# Designing a nanobody against the RNF149 PA domain

The target was the PA domain of the human E3 ubiquitin-protein ligase RNF149: SSPKEGAHGLVGVPWAPGGDLEGCAPDTRFFVPEPGGRGAAPWVALVARGGCTFKDKVLVAARRNASAVVLYNEERYGNITLPMSHAGTGNIVVIMISYPKGREILELV

The starting nanobody, numbered sequentially and not by an antibody scheme, was: QLQLVESGGGLVQAGGSMRLSCAASRNIRYYLMGWHRQAPGKQRELVAKILRRLKYYADSVKGRFTISRDNTKNTVYLQMNSLKVEDTAVYYCAAIEFSGTTNYWGQGTQVTVSS

Every structure and outcome here was computed, so take them as plausible predictions that no experiment has checked.

## CDR3 and the W15 surface

The first trial combined L51V in CDR2 with S99Y in CDR3, and it ranked worse than the start, which remained the incumbent. The binder's L51 had rested against target W15 and L106, while its S99 had only grazed the target. The variant could not be placed reliably, so we have no new contacts to explain the loss.

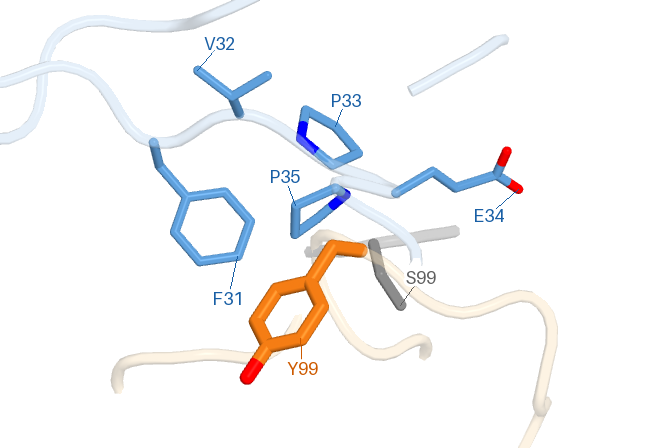
S99Y, with the old binder laid onto the new pose, showing the old side chain in gray, the new in orange and target F31 to P35 in blue. Dashes in these pictures mark polar contacts in a single prediction; only those that persist from model to model count as bonds in the text.

Trial 2 made I96R, S99G and T101S, and it ranked higher, becoming the incumbent. Where binder I96 had made no lasting contact, arginine lay against target L21 and formed a salt bridge with E22. Binder G99 hydrogen-bonded to target E75, backbone to backbone, perhaps because glycine let the loop approach closely. Position 101 stayed out of contact, making the other two substitutions the likelier contributors.

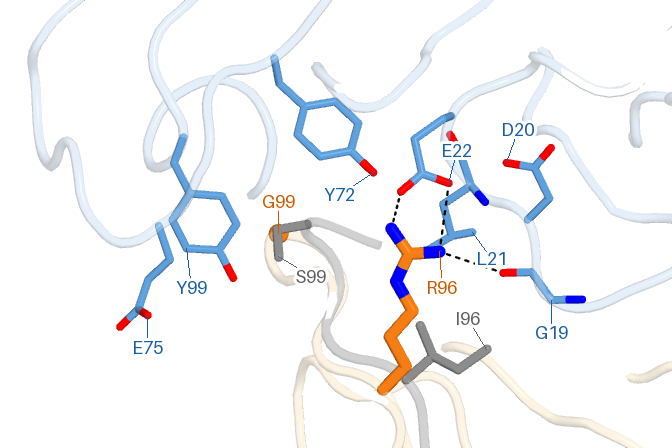
S99G and I96R, with target L21, E22, Y72, E75 and Y99.

Trial 3, K55I with Y56D, left the ranking about the same and was not kept. Binder position 55 still only brushed target W15, and aspartate packed against that tryptophan as tyrosine had. The ring at 56 therefore looked dispensable.

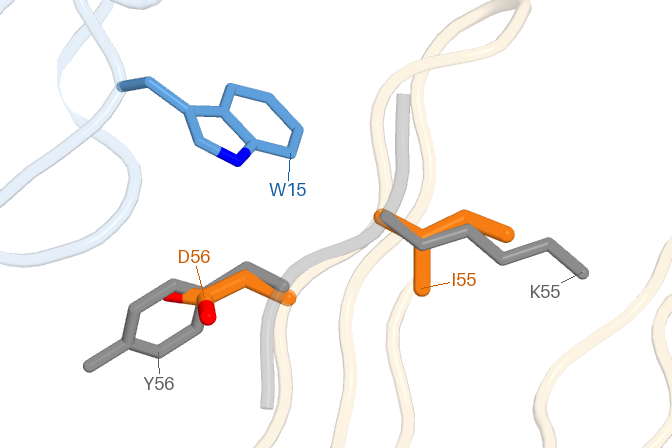
Y56D and K55I beside target W15.

With E97R and F98V in trial 4, the modelled interaction got weaker. Binder E97 had sat near the like charge of target E75; arginine turned that into a salt bridge, but gave up a hydrogen bond to target Y99 and approached the positive R103. Valine at 98 still touched target Y72 and L106, though its backbone hydrogen bond moved from Y72 to Y99. Either the new repulsion or the missing ring could have been responsible.

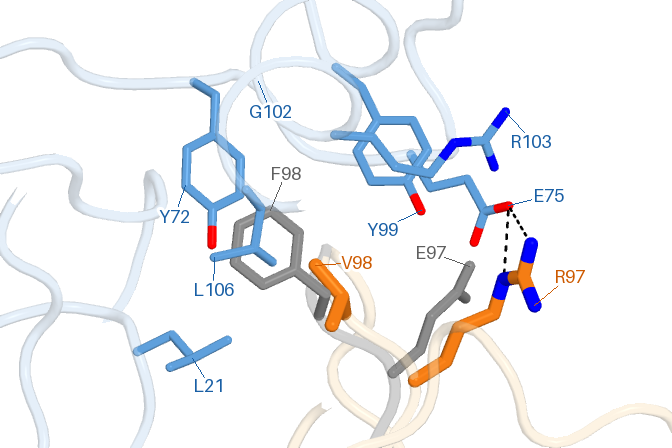
F98V and E97R among target Y72, E75, Y99, R103 and L106.

Trial 5 brought Y56G, R96S and E97T, and a large predicted loss. The smaller side chains gave up packing on target W15, the salt bridge to E22 and the hydrogen bond to Y99, respectively. The whole binder shifted, plausibly because several supports went at once.

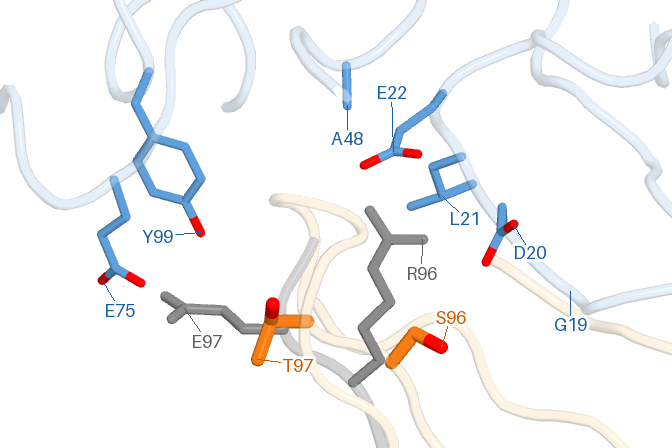
R96S and E97T, with target G19 to E22, E75 and Y99.

Trial 6 paired K55I with E97P and ranked better, so both were carried forward. Binder I55 gained a backbone hydrogen bond to target W15. Proline hardly met the target and lost the bond to its Y99, but removed the negative charge near E75. Charge relief alone is an incomplete explanation, since the designs with arginine and threonine here had lost; proline may also have steadied the loop.

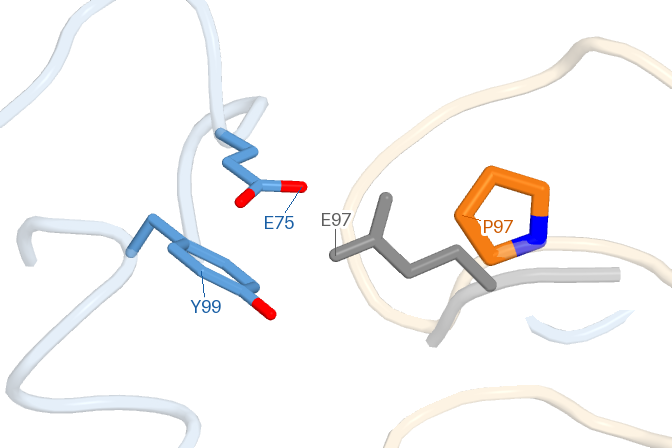
E97P, with target E75 and Y99.

## CDR2 and the target segment from W15 to E22

In trial 7, K49D and R96H ranked lower than the incumbent. Binder K49 had packed on target W15 and G19 and hydrogen-bonded to the backbone of W15 and G18, whereas aspartate offered only a bond to W15. Histidine reached target G19 and L21 but lost the E22 salt bridge. Lysine probably suited this site because it is long and can donate hydrogen bonds to backbone carbonyls.

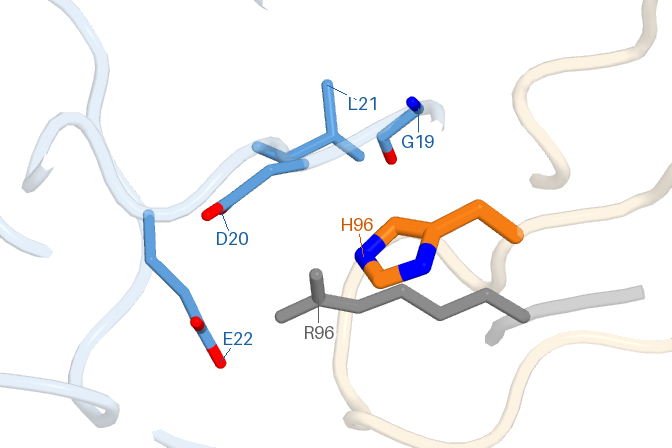
R96H beside target G19, D20, L21 and E22.

Trial 8 introduced I50Y and R53M, a pair expected to reduce affinity. Binder position 50 stayed at the fringe of target W15, while methionine lost the hydrogen bond from R53 to the backbone of target V109. That bond may have mattered, or the bulky tyrosine may have disturbed CDR2.

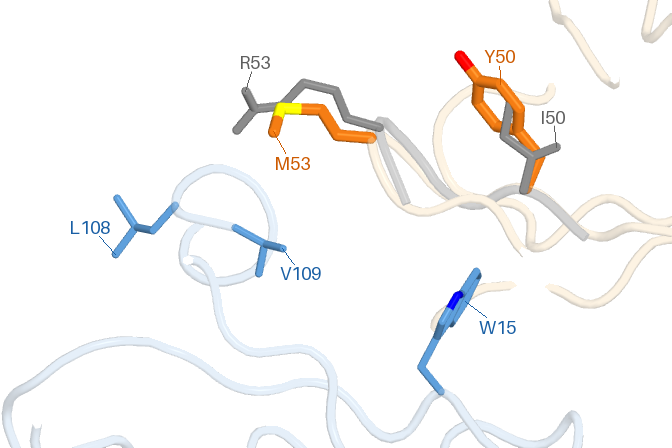
R53M and I50Y, with target W15, L108 and V109.

K49F and I50M, in trial 9, weakened the modelled interaction. Phenylalanine touched target G19 but could not replace lysine's hydrogen bonds, and methionine found no stable partner. Binder L32 and L51 also came away from target W15, so adding a hydrophobic ring here came with less packing on the tryptophan.

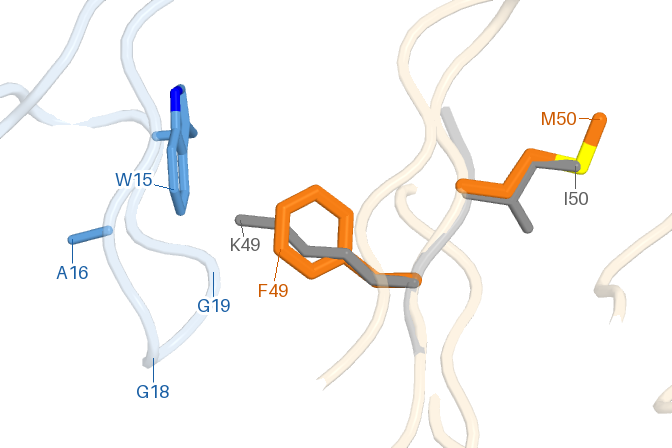
K49F and I50M near target W15, A16, G18 and G19.

## CDR1, CDR2 and the edge around E107 and V109

Trial 10 combined R29Y, L32M and R53W, and it ranked far worse. Binder position 29 exchanged its salt bridge with target E107 for a hydrogen bond. Methionine kept leucine's partners, target W15, G19 and L21, and tryptophan kept the bond to V109 while adding packing. These modest changes do not explain so large a drop.

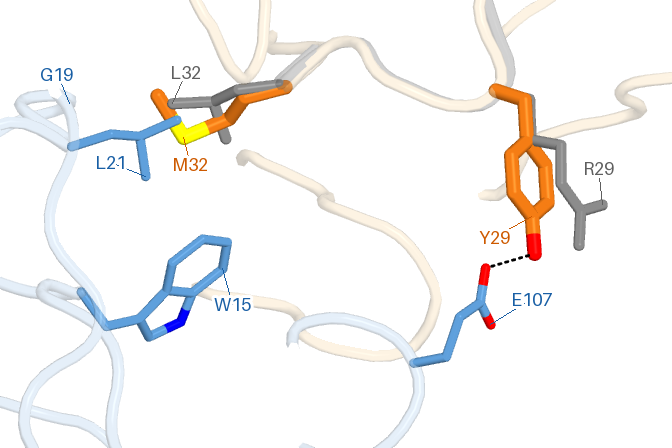
L32M and R29Y, with target W15, G19, L21 and E107.

Trial 11, L54Y with R96Q, produced no clear predicted change, and the incumbent stayed. Tyrosine retained leucine's contacts with target V13, W15, F31 and V109, reached P33, and hydrogen-bonded to the backbone of V11. Glutamine lost the salt bridge to target E22 and settled against D20. A gain at one site may have offset a loss at the other.

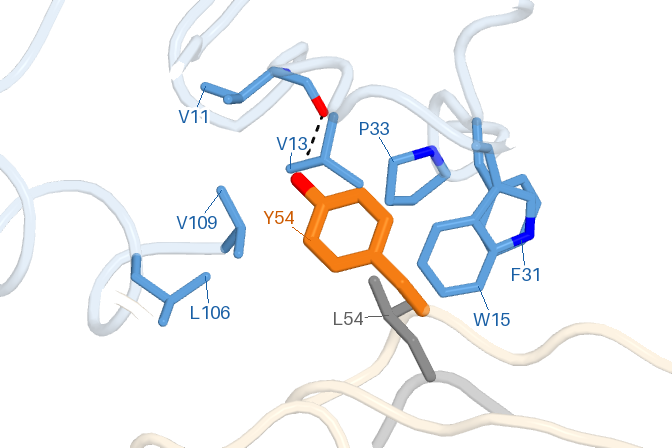
L54Y among target V11, V13, W15, F31, P33 and V109.

## The loops facing W15, E22 and E75

For trial 12 the substitutions were Y30K, L51R and G99L, and the design ranked far lower. In the incumbent, Y30 had engaged target R103 and E107, L51 had touched W15 and L106, and G99 had bonded to E75. No trustworthy pose emerged, so we can only suspect that charge on a hydrophobic patch, or bulk at binder position 99, fitted poorly.

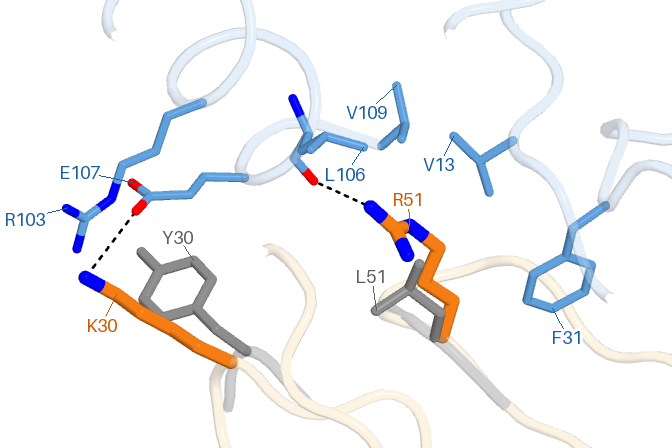
L51R and Y30K, with the old binder laid onto the new pose, near target V13, F31, R103, L106 and E107.

Trial 13, P97M with G99V, gave a large predicted loss. Binder P97 had only skimmed target L21, and G99 had held the backbone of target E75; the variant's placement was too uncertain to read. Proline and glycine have unusual backbone preferences, so replacing both may have reshaped CDR3.

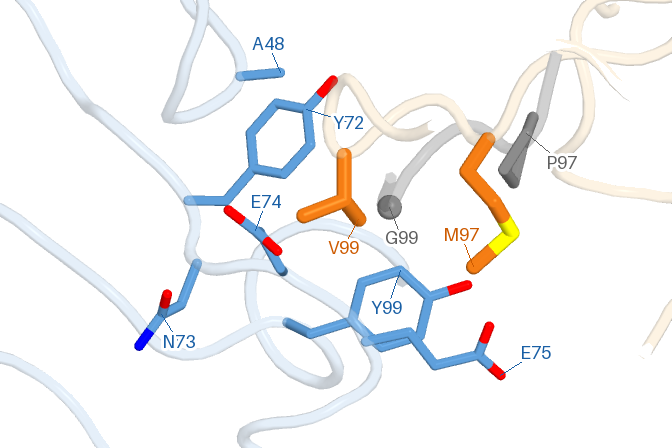
G99V and P97M, with target A48, Y72 to E75 and Y99.

Trial 14 made K49N and R96G, and the modelled interaction got weaker. Both new residues made only glancing contact around target G19, leaving neither the hydrogen bonds to W15 and G18 nor the salt bridge to E22. As in the other designs that replaced K49, binder L32 and L51 lost their packing on target W15, suggesting that the lysine helped to seat them.

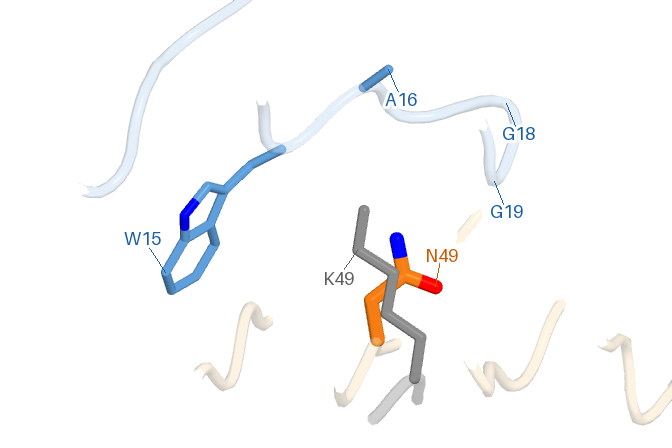
K49N beside target W15, A16, G18 and G19.

I55P and G99S ranked lower in trial 15. Proline, which has no backbone NH, lost the bond that binder I55 had made to target W15. Serine still bonded to the backbone of target E75 and added packing nearby, but binder L32 and L51 parted from W15. Those losses apparently outweighed the new local contacts.

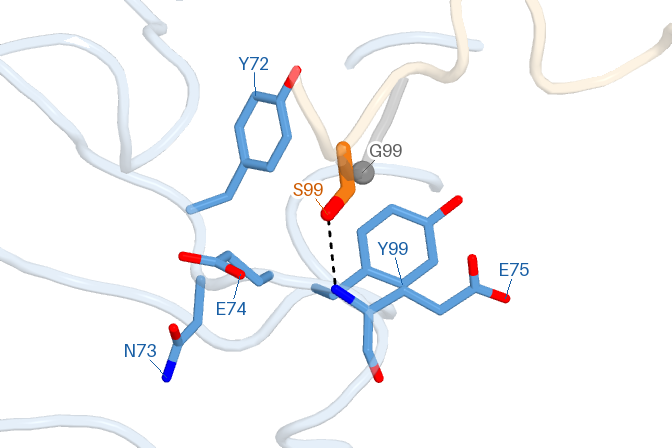
G99S, with target Y72 to E75 and Y99.

Trial 16 paired G99S with R96Y and was expected to reduce affinity. Tyrosine made no persistent contact in place of the salt bridge to target E22. This time serine leaned on target Y72 and Y99 without bonding to E75. CDR3 had thus lost both polar links, and we cannot separate their costs.

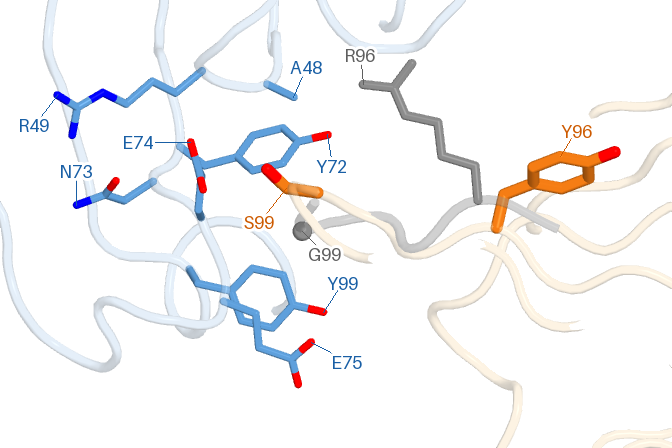
G99S and R96Y, with target A48, R49, Y72 to E75 and Y99.

## The rim near E107 and W15

Trial 17 changed three CDR2 neighbours, R52K, R53S and L54F, and ranked worse. Lysine kept the salt bridge to target E107 but lost the bond to its backbone, and serine lost the bond to V109. Phenylalanine reached target V32 and P33 while leaving W15. The loop may have been drawn away from that tryptophan.

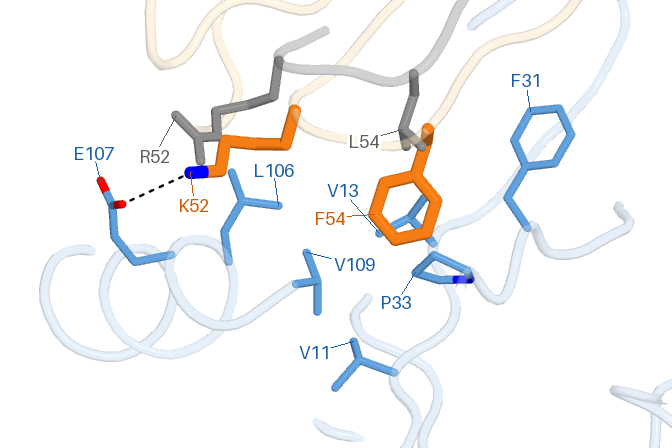
L54F and R52K among target V13, F31, P33, L106, E107 and V109.

Trial 18 made R29D and Y56D, a predicted gain that gave a new incumbent. Binder D29 lost the salt bridge to target E107 and had no stable contact, while D56 still packed on W15. Binder Y30 moved its packing from target E107 to L106. The contacts do not readily explain the gain. Y56D had appeared in a neutral pair earlier, which hints at R29D, but the background differed.

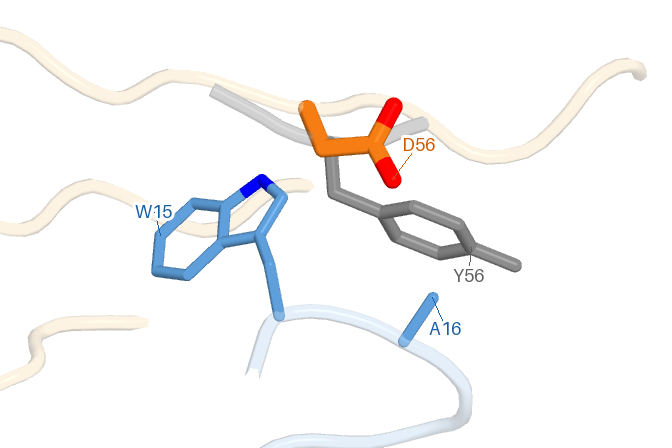
Y56D beside target W15 and A16.

## The whole interface

The best design came from trial 18 and carried R29D, K55I, Y56D, I96R, E97P, S99G and T101S. It ranked far higher than the start, with moderate confidence in its predicted interface.

Its sequence was: QLQLVESGGGLVQAGGSMRLSCAASRNIDYYLMGWHRQAPGKQRELVAKILRRLIDYADSVKGRFTISRDNTKNTVYLQMNSLKVEDTAVYYCAARPFGGSTNYWGQGTQVTVSS

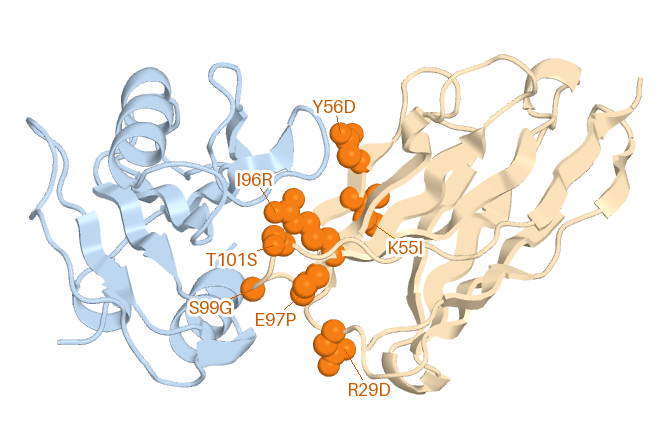
The final complex, with the target pale blue, the binder pale orange and the side chains that differ from the start as orange spheres.

So what did this target want? Substitutions always came in groups, so the lessons for single positions are inferences. The predictions favored a hydrophobic centre, with binder leucines 32, 51 and 54 around target W15, and binder F98 against target Y72 and the helix from Y99 to L106. Binder Y30 and R52 also rested on that helix, the tyrosine hydrogen-bonding to E107.

Around that centre, they favored lysine at binder position 49 to bond with the target backbone, arginine at 96 to pair with target E22, proline at 97, and glycine at 99 to approach target E75. There was more freedom at the rim, where binder positions 29 and 56 accepted aspartate and 54 tolerated tyrosine in one pairing. The changes to avoid, by these predictions, were replacing binder K49 or L51, shrinking F98, adding a side chain at 99, and buying new peripheral contacts at the expense of packing on target W15.